# Editing a nanobody against a YopX domain protein

A lysine, with its long carbon stem and positively charged tip, can take part in both hydrophobic contacts and salt bridges. One sat among valine, isoleucine and leucine residues in a helical stretch of this target, a YopX protein domain-containing protein from Phragmitibacter flavus.

Target sequence: MQRSKQTFIPKMTSFSPKSTKYLQVGHFWMIPIDDRRCACGVVLALVKNGDGKLDSRSFLAGLVDWTGRTVPDEDSIQGRRIVVERFTHIKTIQMSGGEVIGKVEPWWDRSSEISKDDSIPSAGYNVLTILAKKLAST

Starting nanobody: QVQLQESGGGLVQPGGSLRLSCAASGSDLSLYDMGWYRQVPGKERELVATIYFDGEISFADSARGRFTISRGNAKNTVYLQMNNLKPEDTAVYYCWSKDVLFPDGRTWGQGTQVTVSS

Co-folded model of the target and the binder:
């Protein structure tokens, strides 16, 4: 085995999803806070509609307990607390960092596909950004 | 630090109504969730209702349809309107608040007794 001479594992190409059909649990995106700092959102689960099919527009998002001066990566966010969870629209990714930039192996104990329930609130496009700014202030 | 003061509890007949109030002070509460728990003696505390910092609302199944929760314009007061009260709603009701980023750090009020009895 030639570990020091292995072909580099390609980075996941970032993408701007228009539908949850392109999302997987563990996908994450950057949430800009200001000129120099960002936070990280993560796909916690996909949402099933009443007919059992995946909702093409909504998913369960989490805010990772992480802020940094560089783009988030798997090593920096893996295993960190999920401080907020909200059902949100796919446009939330576009309206914050614009792109899914990577994927983590889920460390949370949750089914990958869930139905909406009233115990978890929904969020508009800017709620995670507001909370990310609060996170950075602490 | 946040301080909570509850009011509005009391004795009512079945089918009656009560409005609980919770006044919060000591911090800017604009990024705090607030809500109500209740505790029947000998049972665990039960979440009743939450009003999130952005105005979203959630209810426990036992409260849905009969209770409403609202928040004052300055976000430092929360109300629980309880209608069509039943004997099983008898409990001590606790107001709570939480910084949205610290889910384990709830602040609790002292509780107010609600008794539904003929």
């Amino acid at each position: 085995m030639q570990r020091s001479k292995q072909t580099f594992i390609p980075k996941m190409t970032s993408f701007s999803p228009k539908s949850t059909k392109y999302l997987q649990v563990g996908h994450f995106w950057m949430i800009p806070i200001d000129d120099r700092r960002c936070a990280c959102g993560v796909v916690l689960a996909l949402v099933k509609n009443g007919d059992g099919k995946l909702d093409s527009r909504s998913f369960l998002a989490g805010l990772v307990d992480w802020t940094g001066r560089t783009v988030p990566d798997e090593d920096s966010i893996q295993g960190r607390r999920i401080v907020v969870e909200r059902f949100t629209h796919i446009k939330t990714i576009q309206m914050s960092g614009g792109e899914v930039i990577g994927k983590v192996e889920p460390w949370w104990d949750r089914s990958s596909e869930i139905s909406k329930d009233d115990s978890i609130p929904s969020a508009g496009y800017n709620v995670l950004t507001i909370l990310a700014k609060k996170l950075a202030s602490t | 630090q946040v301080q909570l003061q509850e009011s509005g509890g009391g004795l009512v007949q079945p089918g009656g109504s009560l409005r609980l109030s919770c006044a919060a002070s000591g911090s800017d509460l604009s990024l705090y969730d607030m809500g109500w728990y209740r505790q029947v003696p000998g049972k665990e505390r039960e979440l009743v209702a939450t009003i999130y910092f952005d105005g979203e609302i959630s209810f426990a199944d036992s409260a849905r349809g009969r209770f409403t929760i609202s928040r004052g314009n300055a976000k430092n007061t929360v109300y629980l309107q309880m209608n069509n009260l039943k004997p099983e709603d008898t409990a001590v009701y606790y107001c709570w608040s939480k910084d949205v980023l610290f889910p384990d750090g709830r602040t609790w009020g002292q509780g107010t007794q609600v008794t539904v009895s003929s």

All structures and binding effects here were computed rather than measured, and may be mistaken.

Each variant was made from the running best and compared with it. Numbering is sequential along each chain and follows no antibody scheme. Residues belong to the nanobody, whose binding loops are CDR1, CDR2 and CDR3, unless marked as the target's.

## L101Q

The CDR3 edit L101Q ranked worse than the starting design. It exchanged a hydrophobic side chain for a polar amide of similar size. Neither design could be placed reliably on the target, so no particular contact explained the loss.

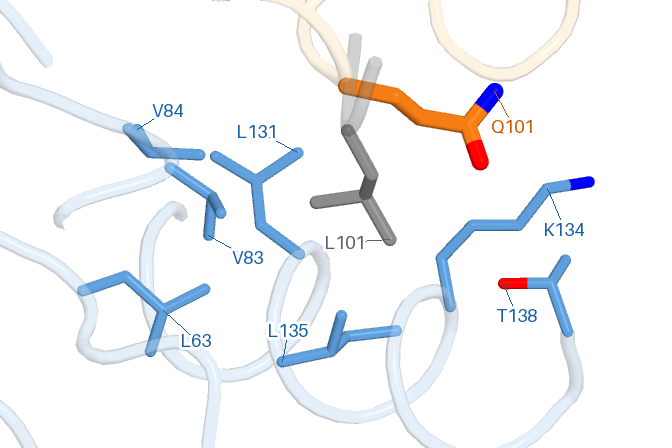
L101Q near target V83, L131, K134 and L135, with the old side chain gray, the new one orange and target residues blue. In every panel, a dashed line is a polar contact in that particular model; the text counts only contacts that most of the models share.

## L101Y

The predicted effect of L101Y was also negative. Tyrosine offered a larger, aromatic surface, but the binding mode stayed uncertain. Together, the two edits suggested that this position disfavored added polarity or bulk.

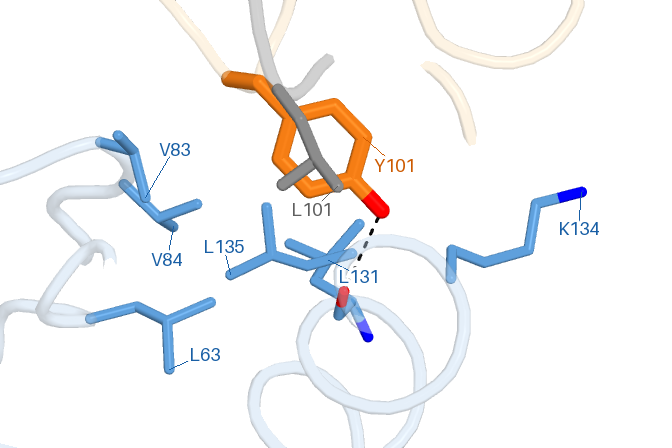
L101Y with target V83, V84, L131 and L135.

## Y52R

With Y52R in CDR2, the nanobody was expected to be a weaker binder. A flexible, positive side chain replaced an aromatic ring, and without a dependable model of the complex, losing the ring could not be distinguished from adding the charge.

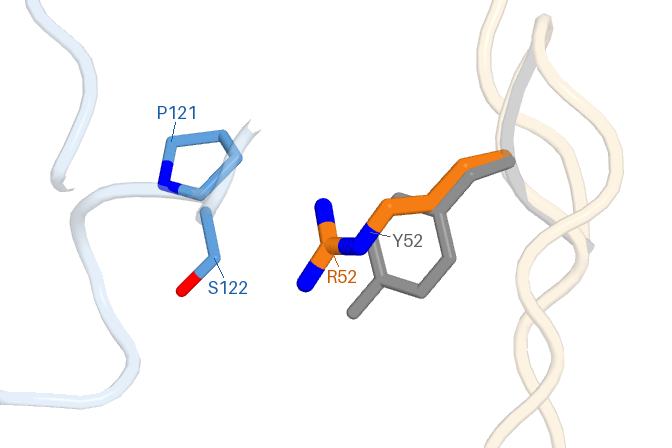
Y52R near target P121 and S122, with the old binder laid onto the new pose.

## L31S, D54Y and D99E

The combination of L31S, D54Y and D99E ranked worse. It removed a hydrophobic group from CDR1, traded an acid for a ring in CDR2 and lengthened an acid in CDR3. The interface remained unresolved, and no single edit could be blamed.

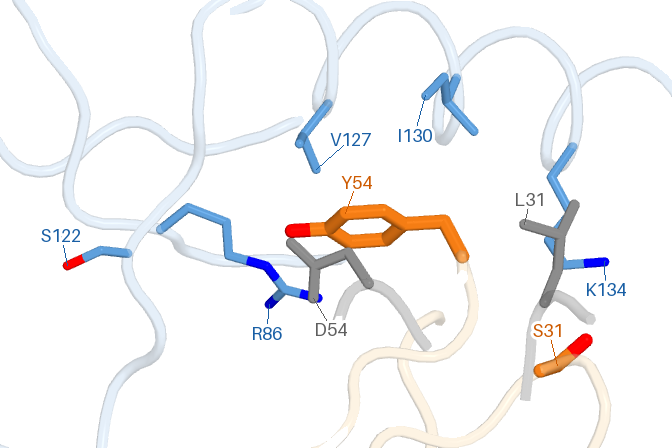
D54Y and L31S with target R86, V127, I130 and K134.

## D54E

D54E left the ranking about the same and was not kept. Glutamate preserved the negative charge and extended it by one methylene group, which did not settle how the nanobody docked.

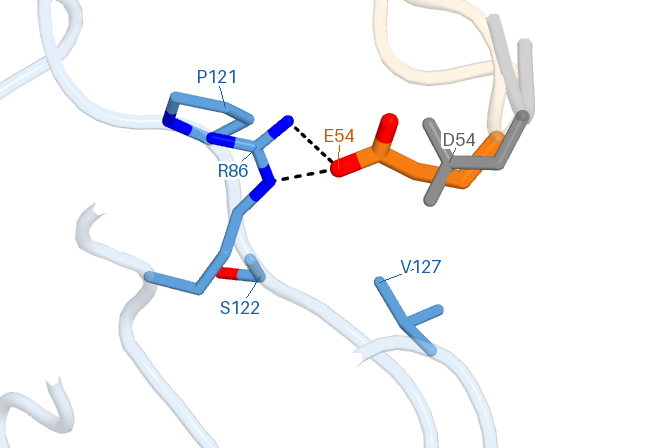
D54E beside target R86, P121, S122 and V127.

## D99E

On its own, D99E had a negative predicted effect. The lengthening tolerated at position 54 was unfavorable here, hinting that geometry mattered as well as charge, although there were no trustworthy contacts to confirm this.

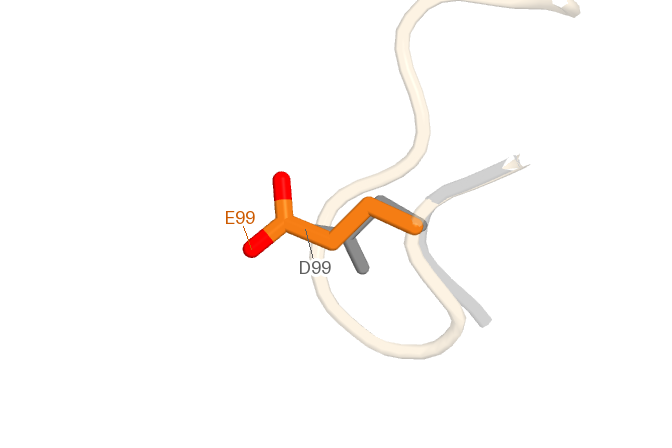
D99E with the old binder laid onto the new pose and no target residue near enough to draw.

## L31Y, Y52V and L101G

The variant carrying L31Y, Y52V and L101G was expected to be a weaker binder. It added a ring to CDR1, removed one from CDR2 and stripped the side chain from position 101. Glycine may have loosened CDR3, but the placement was too uncertain to show a cause.

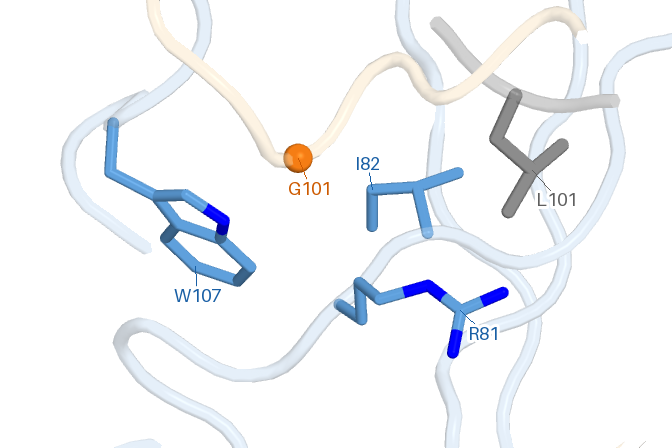
L101G near target R81, I82 and W107, with the old binder laid onto the new pose.

## Y52F, E56A and D99E

Together, Y52F, E56A and D99E ranked worse, leaving the starting design as the running best. Again no reliable interface emerged. D99E had been unfavorable alone, so the result said little about removing the hydroxyl at 52 or the acid at 56.

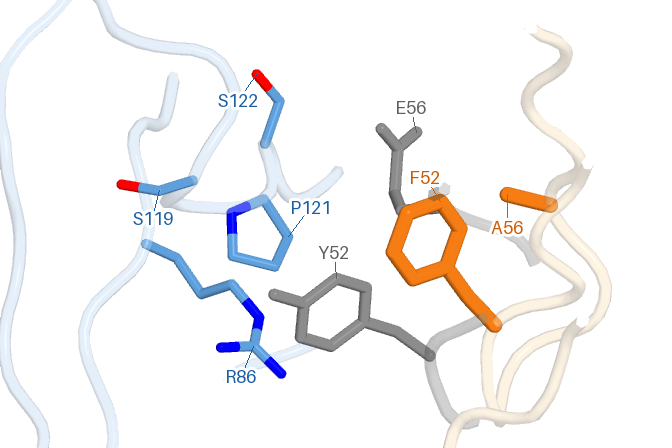
Y52F and E56A with target R86, S119, P121 and S122.

## S58R

S58R ranked better and became the running best. With serine the docking had been uncertain, whereas with arginine a defined complex appeared. R58 lay against target D118 and P121 and formed a hydrogen bond to the backbone of target D118. Its length and hydrogen-bond donors probably let CDR2 reach a target loop that serine was too short to engage.

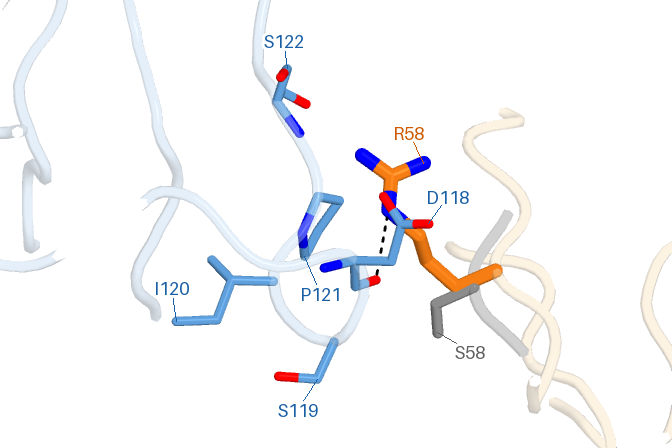
S58R beside the target stretch from D118 to S122.

## Y52S, R58Y and P103A

The predicted effect of Y52S, R58Y and P103A was strongly negative. Beforehand, Y52 had rested on target P121, R58 had held the same loop, and P103 had grazed target R81 and V83. Afterward, the nanobody had no well-defined placement. Replacing both CDR2 residues was a plausible cause, though the edits were not separated.

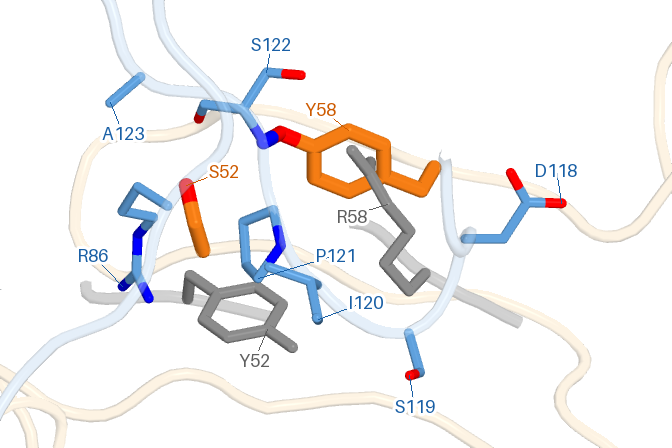
R58Y and Y52S with target D118, S119, P121 and S122.

## L101V

L101V was expected to give a stronger binder and was carried forward. Leucine had contacted target K134 and L135. Valine kept those contacts and a hydrogen bond from its backbone to target R81, while adding target V83 and L131. Elsewhere, R58 gained a salt bridge to target D118, F102 met target K134 and L135, and F53 left target I130.

A shorter side chain thus touched more of the target, perhaps because it let CDR3 settle between strand and helix. A preference for a compact hydrophobic group also fitted the earlier glutamine, tyrosine and glycine variants.

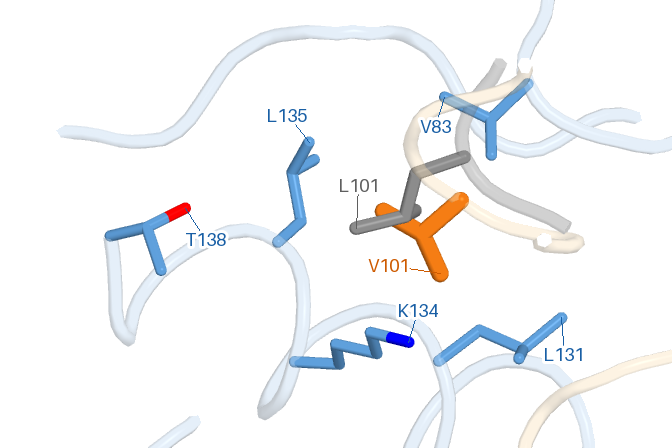
L101V among target V83, L131, K134 and L135.

## Y52W, D54E and E56Q

The variant with Y52W, D54E and E56Q ranked better, and all three edits were kept. The broader ring of W52 retained target P121 and reached target S119. E54 preserved the salt bridge to target R86 but lost contact with target V127. Q56 stayed against target P121 and added a hydrogen bond to the backbone of target S122. Nearby, R58 gained target S119 while losing its hydrogen bond to the backbone of target D118.

Fuller coverage of the target loop may have explained the gain. D54E had been neutral alone, but in a different background, so the credit stayed with the set.

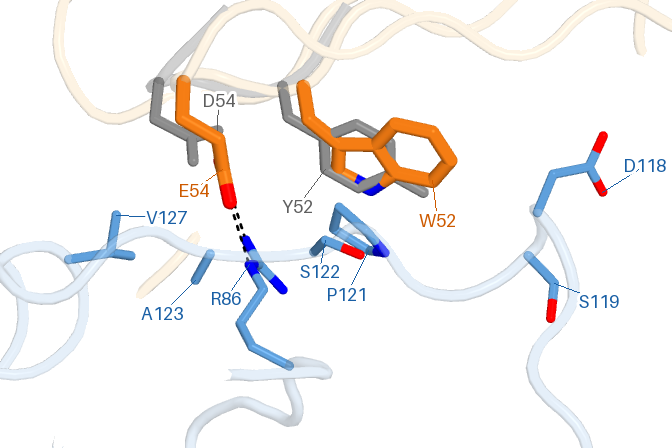
D54E and Y52W with target R86, S119, P121 and V127.

## D99L

D99L ranked far worse. Aspartate had formed a salt bridge with target K134, and leucine still touched that lysine but could not pair with its charge. L31 also lost target I130, and V101 lost target V83 and its backbone hydrogen bond to target R81. New contacts by E54, V100 and P103 did not compensate. Given the earlier D99E result, the position appeared to favor a short acid.

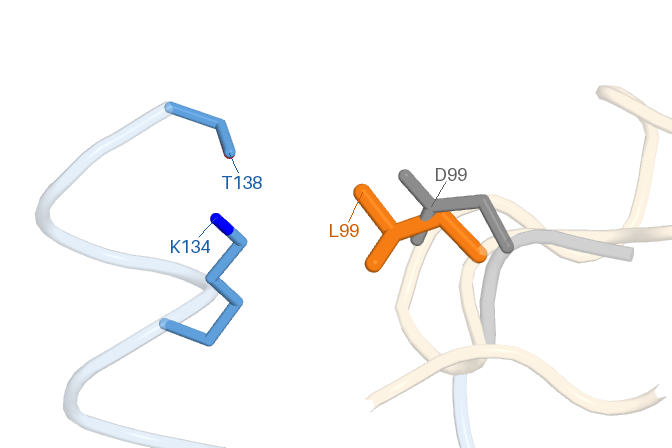
D99L next to target K134 and T138.

## F53Y, F102R and G105S

For F53Y, F102R and G105S, the predicted effect was positive, and this variant became the running best. Y53 covered target V127 and L131 as phenylalanine had. F102 had leaned on target K134, L135 and T138, whereas R102 only brushed the last of these. Position 105 made no lasting contact before or after.

Elsewhere, E54 settled against target R86 and V127, and V101 shifted from target V83 to V84, losing its backbone hydrogen bond to target R81. These mixed changes did not clearly explain the improvement.

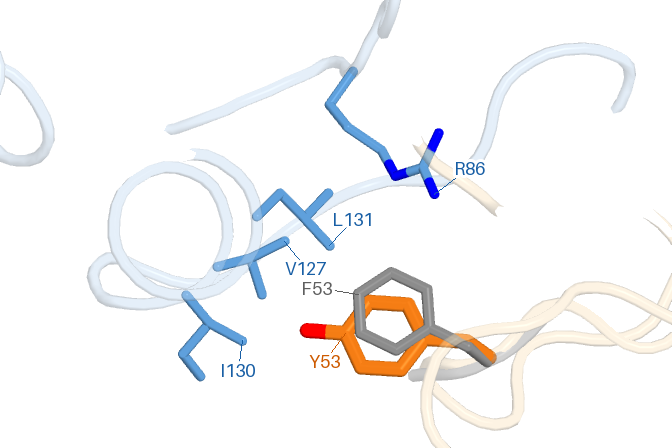
F53Y with target R86, V127, I130 and L131.

## L31F, E54D and D104F

A weaker binder was expected from L31F, E54D and D104F. F31 kept leucine's contacts with target I130 and K134 and added target L131. However, the shortened D54 lost target V127 and the salt bridge to target R86, only skimming target S122. F104 touched target R81 but gave up aspartate's salt bridge to it, and Y53, V101 and P103 also lost contacts. The broken charge pairs were a likely, though unisolated, cause.

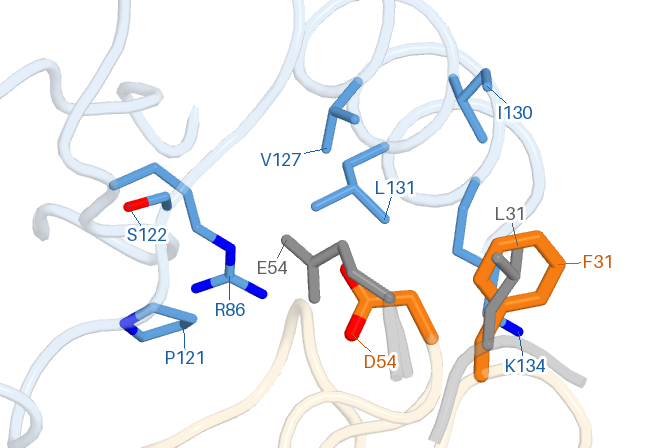
L31F and E54D with target R86, S122, I130, L131 and K134.

## L31W, W52F and D99G

Combining L31W, W52F and D99G had a large negative predicted effect. W31 added target L131 to leucine's contacts, and F52 kept tryptophan's partners, target S119 and P121. G99 lost the salt bridge to target K134 and made no stable contact in its place.

The interface also rearranged: Y53, R58 and P103 lost contacts, while D33 and R102 formed salt bridges with target R86 and D65, respectively. The resemblance to D99L pointed toward the missing aspartate, although the other edits may have contributed.

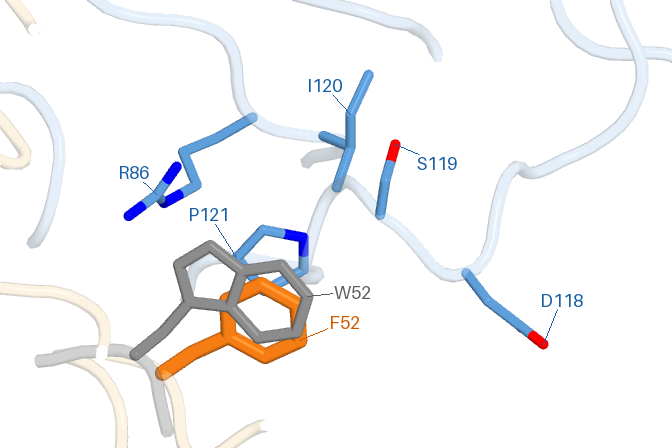
W52F near target R86, S119 and P121.

## L29I, L31F and Y32F

The CDR1 edits L29I, L31F and Y32F ranked about level with the running best and were not kept. Position 29 made no steady contact in either form, F31 added target L131, and F32 lost tyrosine's faint touch on target K134. Y53 left target V127.

D99 also lost its salt bridge to target K134, while D33 gained one to target R86. One pair may have offset the other, or the value of D99 may have extended beyond its salt bridge, perhaps to shaping CDR3.

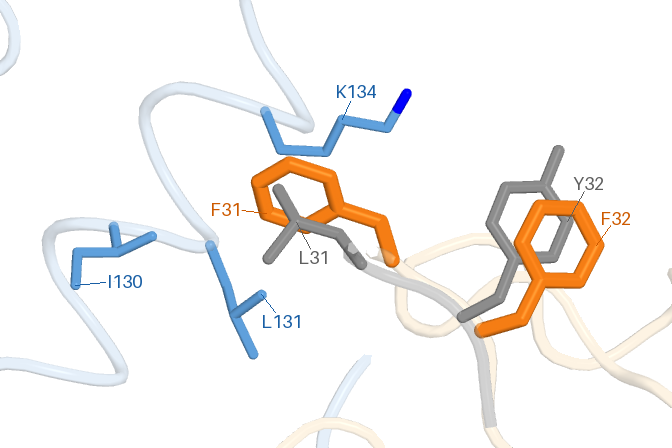
L31F and Y32F with target I130, L131 and K134.

## L31F

Alone, L31F had an essentially neutral predicted effect, and leucine was retained. The ring kept target I130 and K134 and added target L131, but Y53 lost target V127, so the extra surface seemed to be a trade. This suggested that the earlier decline with L31F, E54D and D104F came from one or both edits to the acids.

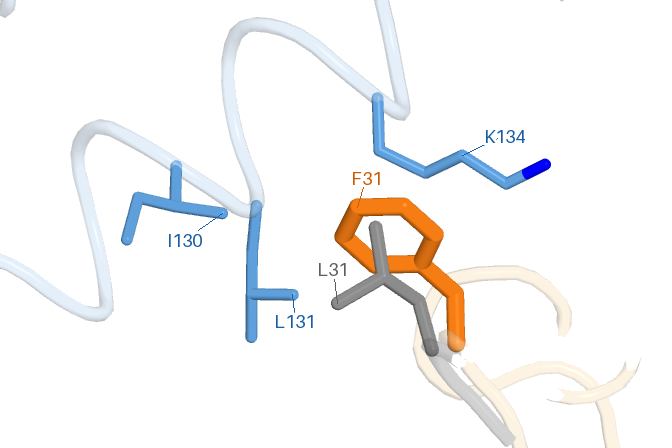
L31F against target I130, L131 and K134.

## The design with Y52W, F53Y, D54E, E56Q, S58R, L101V, F102R and G105S

The overall best design accumulated S58R, then L101V, then Y52W, D54E and E56Q, and finally F53Y, F102R and G105S. It ranked far better than the start, and its interface was predicted with confidence.

Final nanobody: QVQLQESGGGLVQPGGSLRLSCAASGSDLSLYDMGWYRQVPGKERELVATIWYEGQIRFADSARGRFTISRGNAKNTVYLQMNNLKPEDTAVYYCWSKDVVRPDSRTWGQGTQVTVSS

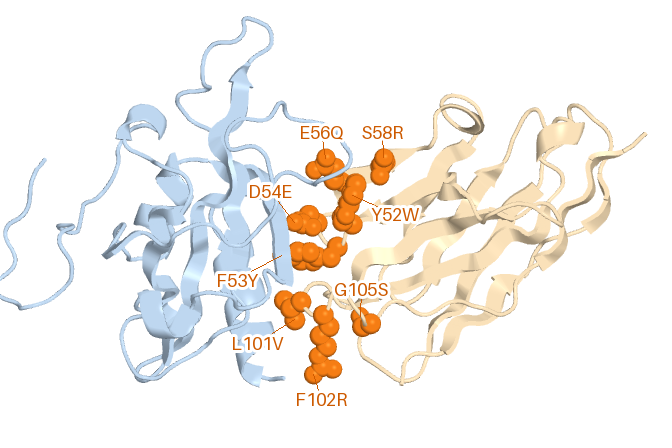
The final complex, with the target pale blue, the binder pale orange and side chains that differ from the start as orange spheres.

## What this target wanted from a binder

At the target loop from D118 to S122, the predictions favored arginine at 58, supported by a single edit, and tryptophan at 52 with glutamine at 56, supported only as part of a set. On the target's hydrophobic helical surface, they favored a compact valine at 101, which also reached the neighboring strand. L31, Y53 and V100 covered more of that surface.

Acids matched the target's positive residues: E54 paired with target R86, D99 with target K134 and D104 with target R81. The evidence was firmest for aspartate at 99, since every variant that replaced it ranked worse, even with glutamate.

The predictions argued against arginine at 52, glutamine or tyrosine at 101, and trading paired acids for hydrophobic side chains. Enlarging position 31 brought no predicted benefit, so a side chain's fit and charge appeared to matter more than how much of the target it touched.